Interviewer: The target is aminoglycoside N(3)-acetyltransferase from the Terrabacteria group.

Target sequence: MNNNYVKKISEDASRLGIKKGDTILMHSSLKSLGRIDCTPADVINGIMDAIGGGTLVLPALSYMYCNPENRVFDYYKTPSNVGAIPEYFRTQVNGVRRSLCPTHSCCAIGKYADEITSTHHYDTTPCGVNSSFRKVKELGGKILFLGCGTTPNTSMHAVEELITPDYLWNGEYEYTLIDSESKEHKMMCKAHGFKNVIQRYDRLDDVLTQDEIKTGKILNAKCYLIDTIPMWKKAEEKYRQNQHYFIDFSN

Starting minibinder: MTEEELREKAKEEYKKWKRMGFDLQKDEGFETAFYFTSVKYPGYYELTYRIFDEFAKDESLKNI

Computed backbone of the complex, before any changes:
């Protein structure tokens, strides 16, 4: 761990608008930091320092490992497919909790980690009312996009589950979820589809005001910080006007 | 293990991740393949990252 990077990341995050006590859902690109010797640990510790007694949440999406061909999700063993920083967070940070969802789990640490991660498996969809994504919004959390643009906005799937646009679903499958105590749960889960579409959640950049989406840098990474409450409200309004507003059709 | 030996093993891993369907030109795919490779060769984190970054820029590896 490099204390110079940790301090700089914390200062840059605070300058961007992250405050002590915040709930932060972070999407990230390690490569975007522009420093080969900056590690996932430096990033996690820097953001944790900026939020103080707050809550840090990272997606731990697993649809590459848990899918209709392999319907077993294991709290400890099922990897995520969203980059190095989330995998470090999931596997190396003591006290991190993981929600139980076969394809769209989240990991969390801090004040509201139990609230964010404890109910995900009560749903029959990946991003429903009891999902970690909905809990972050209900807590008035913020979404940090660290060097990855705003397109990988998984919280928008939770907005889409409210609206049910015609591209959203593709089948339903029964999963076995093995929890942190090695107990099994069964979950009948609708699968997200997105067949023949390109997600354009970057269109939020044109919808949100400068107070609702902030831009800045953490080290060399261009960052966006989005307030979830206005994001959900304005995204919902756009979906009601045009269910295809946040997609393009692919060839 | 020498840098040359690590490079050969990392190239095998890079090709494997591409064949599995990961887009290693995008950060999510690149970082996933890098992380799982790096844990196989403890002590070589920065060198493995540099090697993977070179592979991502290598035109001969983009069309595998």
């Amino acid at each position: 761990m490099n204390n110079n990077y940790v301090k700089k990341i914390s200062e840059d995050a605070s300058r961007l608008g992250i405050k002590k006590g915040d709930t932060i859902l972070m999407h990230s690109s390690l490569k975007s930091l522009g420093r080969i010797d900056c590690t996932p640990a430096d990033v996690i510790n820097g953001i944790m320092d900026a939020i103080g007694g707050g809550t840090l949440v990272l997606p731990a999406l697993s649809y590459m490992y848990c899918n209709p061909e392999n319907r077993v999700f294991d709290y400890y063993k099922t990897p995520s497919n969203v980059g190095a920083i989330p995998e470090y967070f999931r596997t190396q940070v003591n006290g991190v909790r993981r929600s139980l969802c076969p394809t769209h789990s989240c990991c969390a640490i801090g004040k509201y980690a139990d609230e964010i991660t404890s109910t995900h498996h009560y749903d029959t969809t990946p991003c429903g009312v009891n999902s970690s994504f909905r809990k972050v919004k209900e807590l008035g959390g913020k979404i940090l996009f660290l060097g990855c643009g705003t397109t990988p906005n998984t919280s928008m799937h939770a907005v889409e589950e409210l609206i049910t646009p015609d591209y959203l679903w593709n089948g339903e499958y029964e999963y076995t979820l093995i929890d942190s105590e090695s107990k099994e749960h069964k979950m009948m889960c609708k699968a997200h589809g997105f067949k023949n579409v390109i997600q354009r959640y970057d269109r939020l950049d044109d919808v949100l005001t400068q107070d609702e989406i902030k831009t800045g840098k953490i080290l060399n990474a261009k960052c966006y910080l989005i307030d979830t409450i206005p994001m959900w409200k304005k995204a919902e309004e756009k979906y009601r006007q045009n269910q295809h507003y946040f997609i393009d059709f692919s060839n | 293990m020498t840098e040359e030996e690590l490079r050969e093993k990392a190239k095998e891993e890079y090709k494997k991740w591409k064949r599995m369907g990961f887009d290693l030109q995008k950060d999510e795919g690149f970082e996933t393949a890098f992380y799982f490779t790096s844990v196989k060769y403890p002590g070589y984190y920065e060198l493995t990252y540099r090697i993977f970054d070179e592979f991502a820029k290598d035109e001969s590896l983009k069309n595998i």

Designer: All structures and binding changes here are computed predictions, unconfirmed by measurement.

Interviewer: Binder A56, in helix 3, has no steady target contact. How would you classify A56R for predicted affinity: enhancing, neutral or detrimental?

Designer: Detrimental. R56 finds no steady partner either, but the pose shifts. Binder D27 gains a salt bridge to target K31 and loses its hydrogen bond to target S29, while binder F22 leaves target M64. The contacts don't explain why this mutation moves the binder.

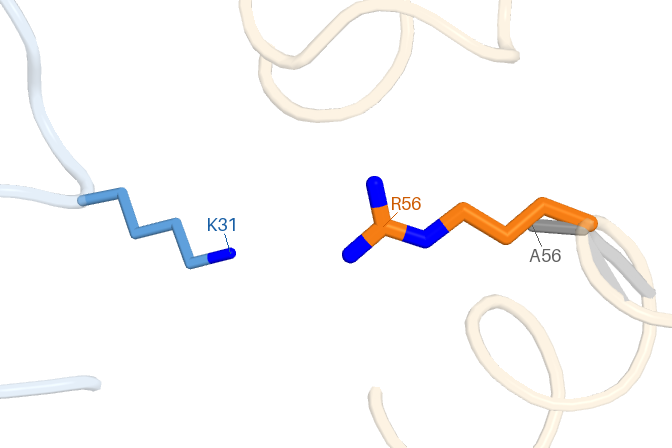
A56R near target K31, with the old binder overlaid on the new pose; old side chains are gray, new ones orange and target residues blue. Each close-up shows one of several predicted models, with close polar atoms joined by dashes; the text goes by what most predictions agree on, which may be fewer bonds.

Interviewer: Binder E31, in helix 2, sits against target S29, L30, G83 and A84 and hydrogen-bonds to the L30 and K31 backbone. Is E31M bad news?

Designer: Yes, predicted binding suffers, and no reliable pose emerges. Methionine has similar reach but no carboxylate to accept backbone hydrogen bonds, so an anchor probably goes missing.

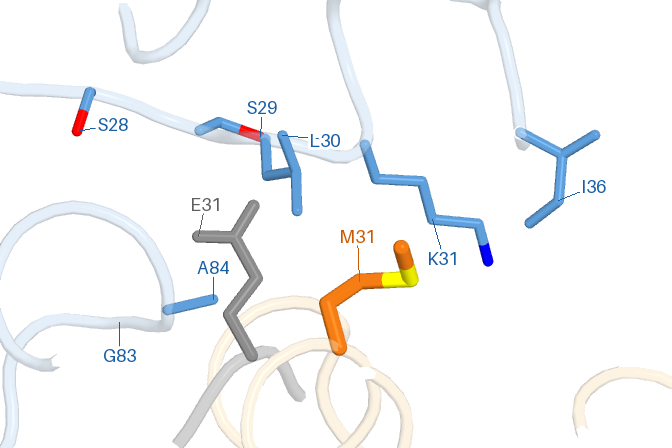
E31M with target S29, L30, K31, G83 and A84.

Interviewer: Binder F30, also in helix 2, rests against target K31. Does F30L compromise binding relative to the best design so far?

Designer: Yes, it is predicted to. L30 makes no lasting contact, perhaps because it covers lysine's hydrocarbon stretch less well than a ring. Binder E46 also ends up near target D37, pairing like charges.

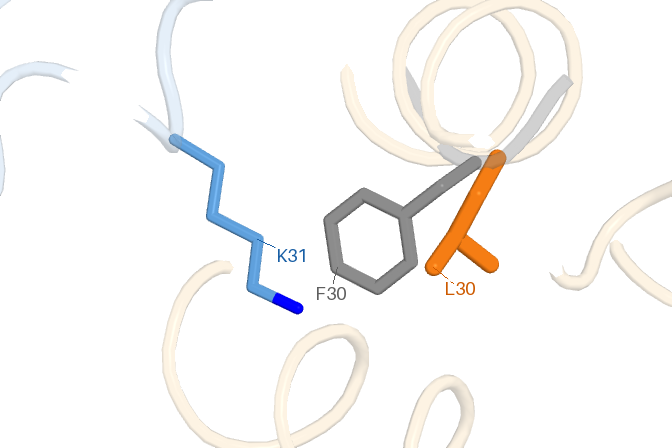
F30L beside target K31.

Interviewer: In the same helix, binder Y35 lies on target A84 and E87 and hydrogen-bonds to T91. How would you classify Y35V?

Designer: Strongly detrimental in the prediction, with no dependable pose. Valine is probably too short to span that target helix, and its branched shape is less suited to the binder's own helix.

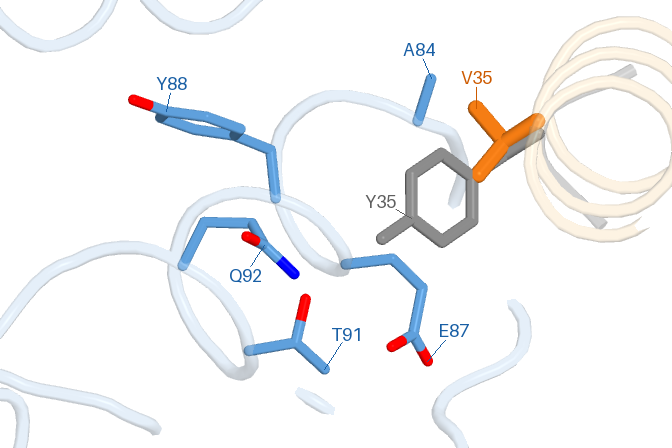
Y35V overlaid on the earlier pose, with target A84, E87, Y88 and T91.

Interviewer: Binder F30 contacts target K31, and binder T32 hydrogen-bonds to the target's G83 backbone. Are F30E and T32Y together bad news?

Designer: Yes, predicted binding suffers badly, and the binder can't be placed with confidence. Tyrosine may be too bulky for threonine's close approach to the backbone, but glutamate also removes a ring, so I can't separate their effects.

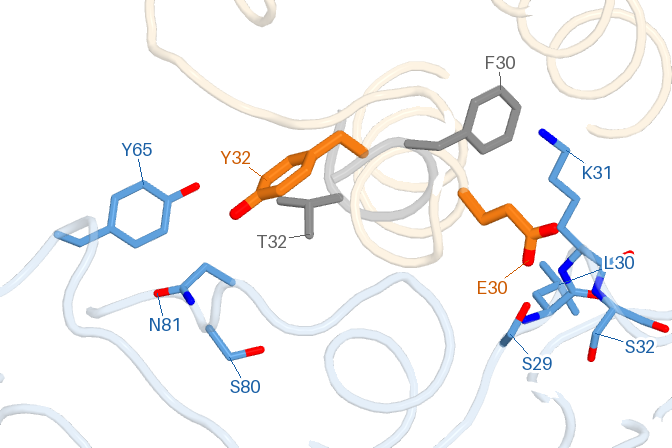
F30E and T32Y overlaid on the earlier pose, with target K31, Y65, S80 and N81.

Interviewer: Binder D27, in helix 2, hydrogen-bonds to target S29 and touches K31, while binder A56 has no steady partner. Does D27K with A56Y compromise binding?

Designer: Yes, the modelled binding weakens. K27 still touches target S29 but loses the hydrogen bond, and Y56 only grazes target K31. A positive charge near that lysine is a plausible cause, though A56Y may contribute.

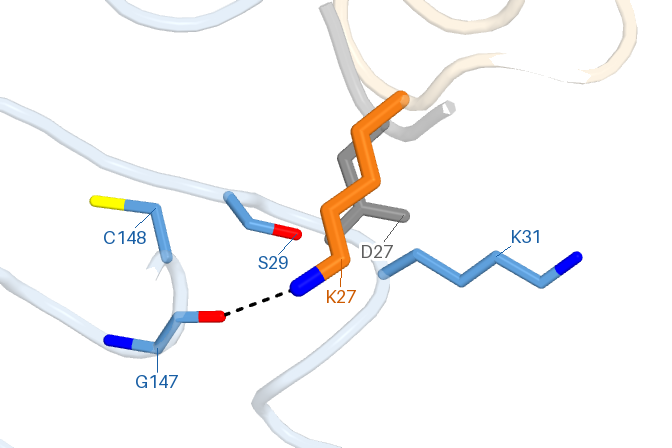
D27K with target S29 and K31.

Interviewer: Binder W17, in helix 1, brushes target Y65, and binder E28, in helix 2, brushes target V82 and G83. Where do W17F and E28L fall: enhancing, neutral or detrimental?

Designer: Enhancing, by the prediction, so both carry forward into the best design so far. L28 settles against target V82, F17 still skims Y65, and binder M20 now meets Y65 too. Leucine plausibly suits a valine neighbor better than glutamate does, but neither mutation is isolated. The gain comes despite binder Y35 losing its hydrogen bond to target T91.

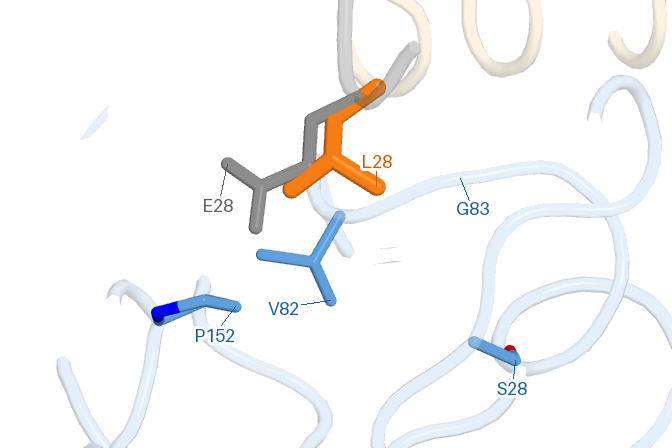
E28L with target V82 and G83.

Interviewer: In helix 3, binder Y45 lies against target T39 and P40, and binder R50 against target I36. Is Y45F with R50K bad news?

Designer: Yes, predicted binding drops sharply, leaving no trustworthy pose. Both swaps look conservative, but they remove a hydroxyl and a guanidinium group. The earlier contacts don't reveal which loss matters or why.

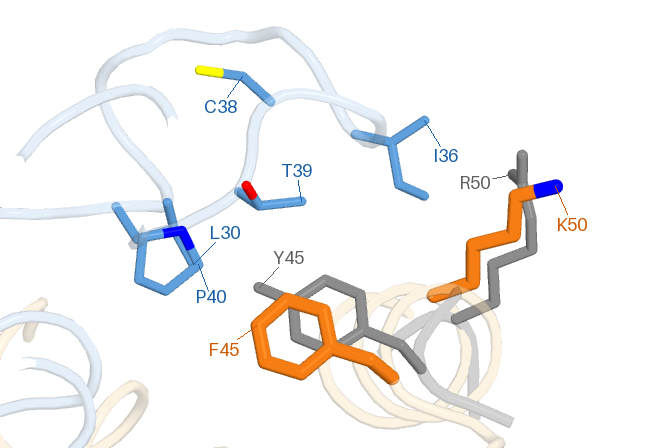
Y45F and R50K with target I36, T39 and P40.

Interviewer: Binder F22, in a loop, now nestles against target M64, Y65 and N81. Does F22I compromise binding?

Designer: Yes, severely in the model. I22 keeps only target M64, and binder F36 loses target P79. A flat ring seems to bridge those three loop residues in a way that branched isoleucine cannot.

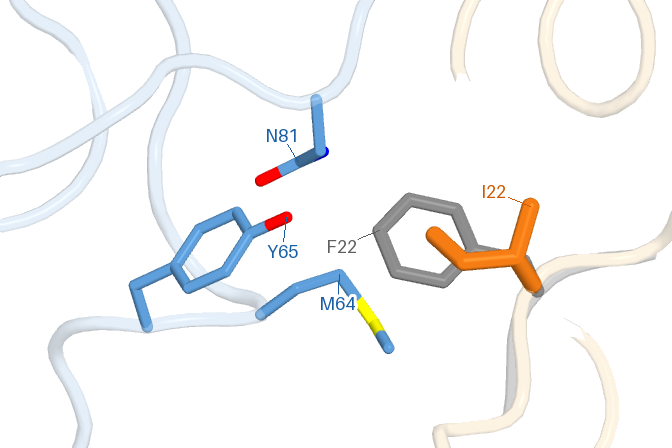
F22I with target M64, Y65 and N81.

Interviewer: In helix 2, binder F30 touches target K31, and binder F36 touches target P79 and E87. How would you classify F30L with F36W?

Designer: Neutral for predicted affinity, so neither is kept. L30 again lacks a steady contact. W36 hydrogen-bonds to target E87, presumably through its ring NH, and reaches T91, while binder D27 loses its bond to target S29. Tryptophan may offset the leucine, but F30L alone was assessed in an earlier design, so that is uncertain.

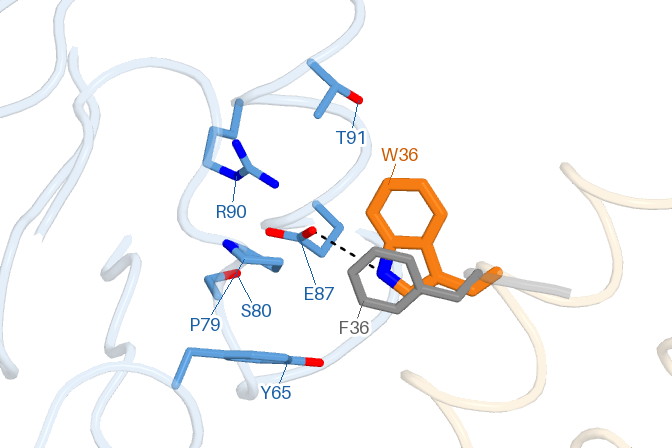
F36W with target P79, E87 and T91.

Interviewer: Binder F17 skims target Y65, and binder T32 bonds to the target's G83 backbone. Is F17Y with T32S bad news?

Designer: No, the prediction is about level, and the best design so far stands. Y17 remains marginal, and S32 keeps the hydrogen bond. That suggests a small side chain with a hydroxyl is enough at 32.

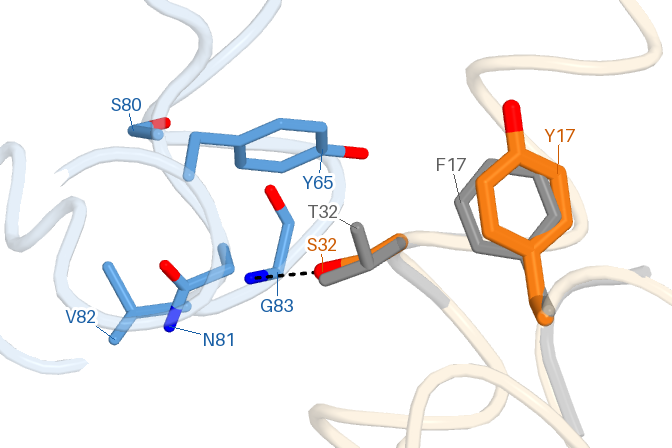
F17Y and T32S with target Y65, N81 and G83.

Interviewer: Binder E31 hydrogen-bonds to target S29 and the L30 and K31 backbone, while binder R50 leans on target I36. Does E31N with R50W compromise binding?

Designer: Yes, heavily in the prediction, and no convincing pose remains. Asparagine is shorter and uncharged, so, like methionine, it probably can't reproduce glutamate's bonds. The bulky tryptophan could share the blame.

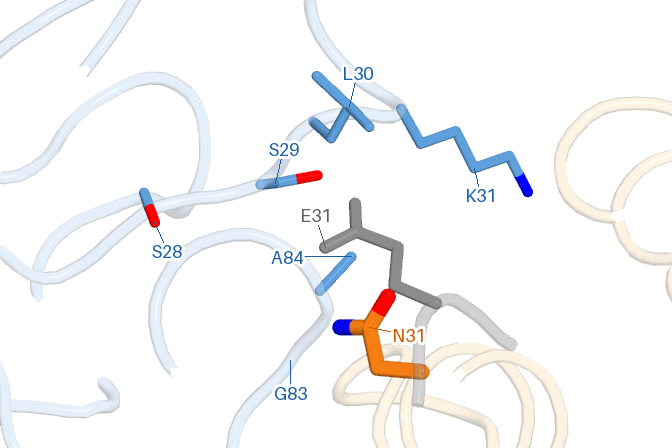
E31N with target S29, L30, K31, G83 and A84.

Interviewer: Binder F22 meets target M64, Y65 and N81, and binder D27 meets target S29 and K31. What class does F22Y with D27W fall into?

Designer: Very detrimental, as computed, with the placement uncertain. Tyrosine's hydroxyl may crowd the loop site, or tryptophan may disrupt the polar contact with target S29. This variant can't distinguish them.

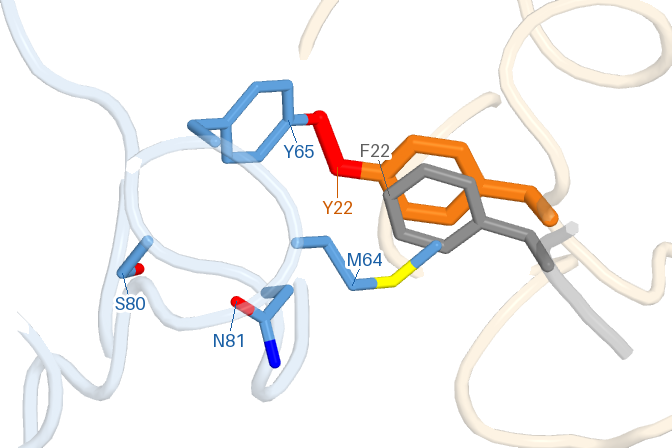
F22Y with target M64, Y65 and N81.

Interviewer: Binder E46, in helix 3, now sits against target D37. Is E46F bad news?

Designer: No, good news: predicted binding rises, and this becomes the best design so far. F46 touches target D37 and T39, and binder E31 adds a hydrogen bond to the target's A84 backbone. Removing a negative charge beside an aspartate likely helps, and the extra packing may too.

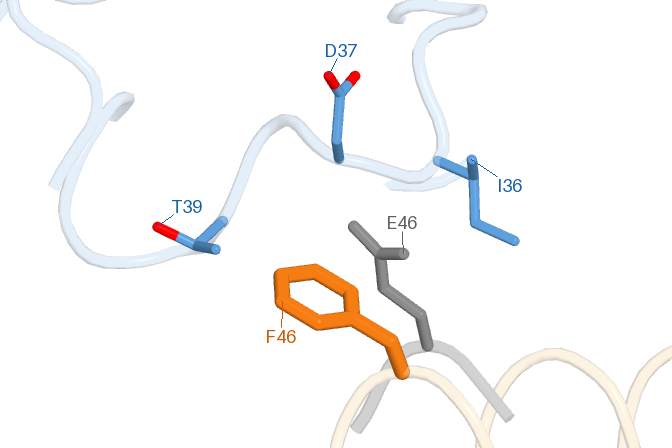
E46F with target I36, D37 and T39.

Interviewer: Binder L28 rests on target V82, and binder F46 on target D37 and T39. Does L28H with F46H compromise binding?

Designer: No, it's a predicted improvement, and both are kept. H28 stays on target V82, H46 only brushes target I36 and D37, and binder F30 leaves target K31. Those contacts don't explain the gain, though histidine, like phenylalanine, avoids a negative charge at 46.

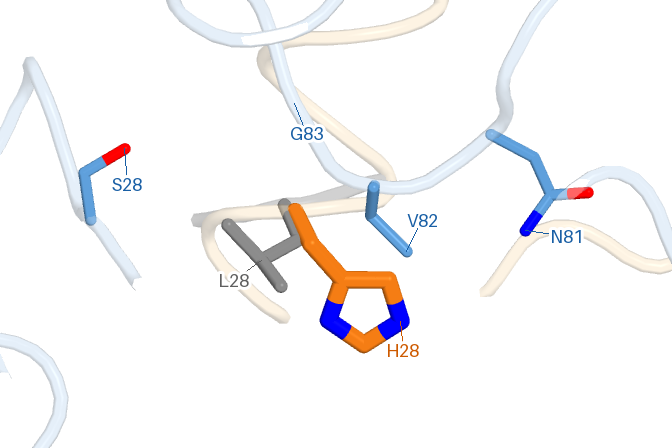
L28H with target N81, V82 and G83.

Interviewer: Which design comes out best overall?

Designer: That one, carrying W17F, E28H and E46H relative to the start. Its predicted binding is far better than the starting design's, and its interface is modelled with confidence.

Final sequence: MTEEELREKAKEEYKKFKRMGFDLQKDHGFETAFYFTSVKYPGYYHLTYRIFDEFAKDESLKNI

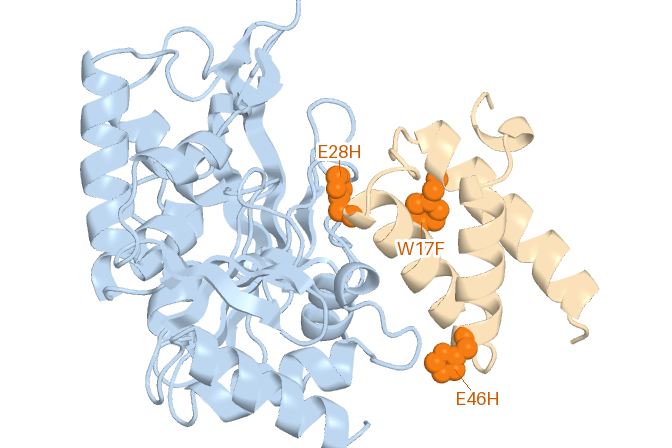
The final complex, with the target pale blue, the binder pale orange and the side chains changed from the start as orange spheres.

Interviewer: So what does this target want from a binder?

Designer: The predictions favor glutamate at binder 31, bonding to the target backbone at L30, K31 and A84. They favor phenylalanine at 22 against target M64, Y65 and N81, and tyrosine at 35 across target A84, E87 and Y88. Single replacements at each of these positions weaken modelled binding.

With less certainty, because the mutations come in pairs, they favor aspartate at binder 27 beside target S29 and K31, threonine or serine at 32 by target G83, and keeping binder Y45 and R50. Binder M20 on target Y65, Y49 on target I36 and a salt bridge from D53 to target K31 complete the interface.

The room for improvement lies at binder 28, facing target V82, and 46, near target D37, where the best predicted design replaces both glutamates with histidine. The predictions argue against an acid at 46, branched aliphatic replacements for the rings at 22 and 35, losing the carboxylate at 31, and arginine at 56.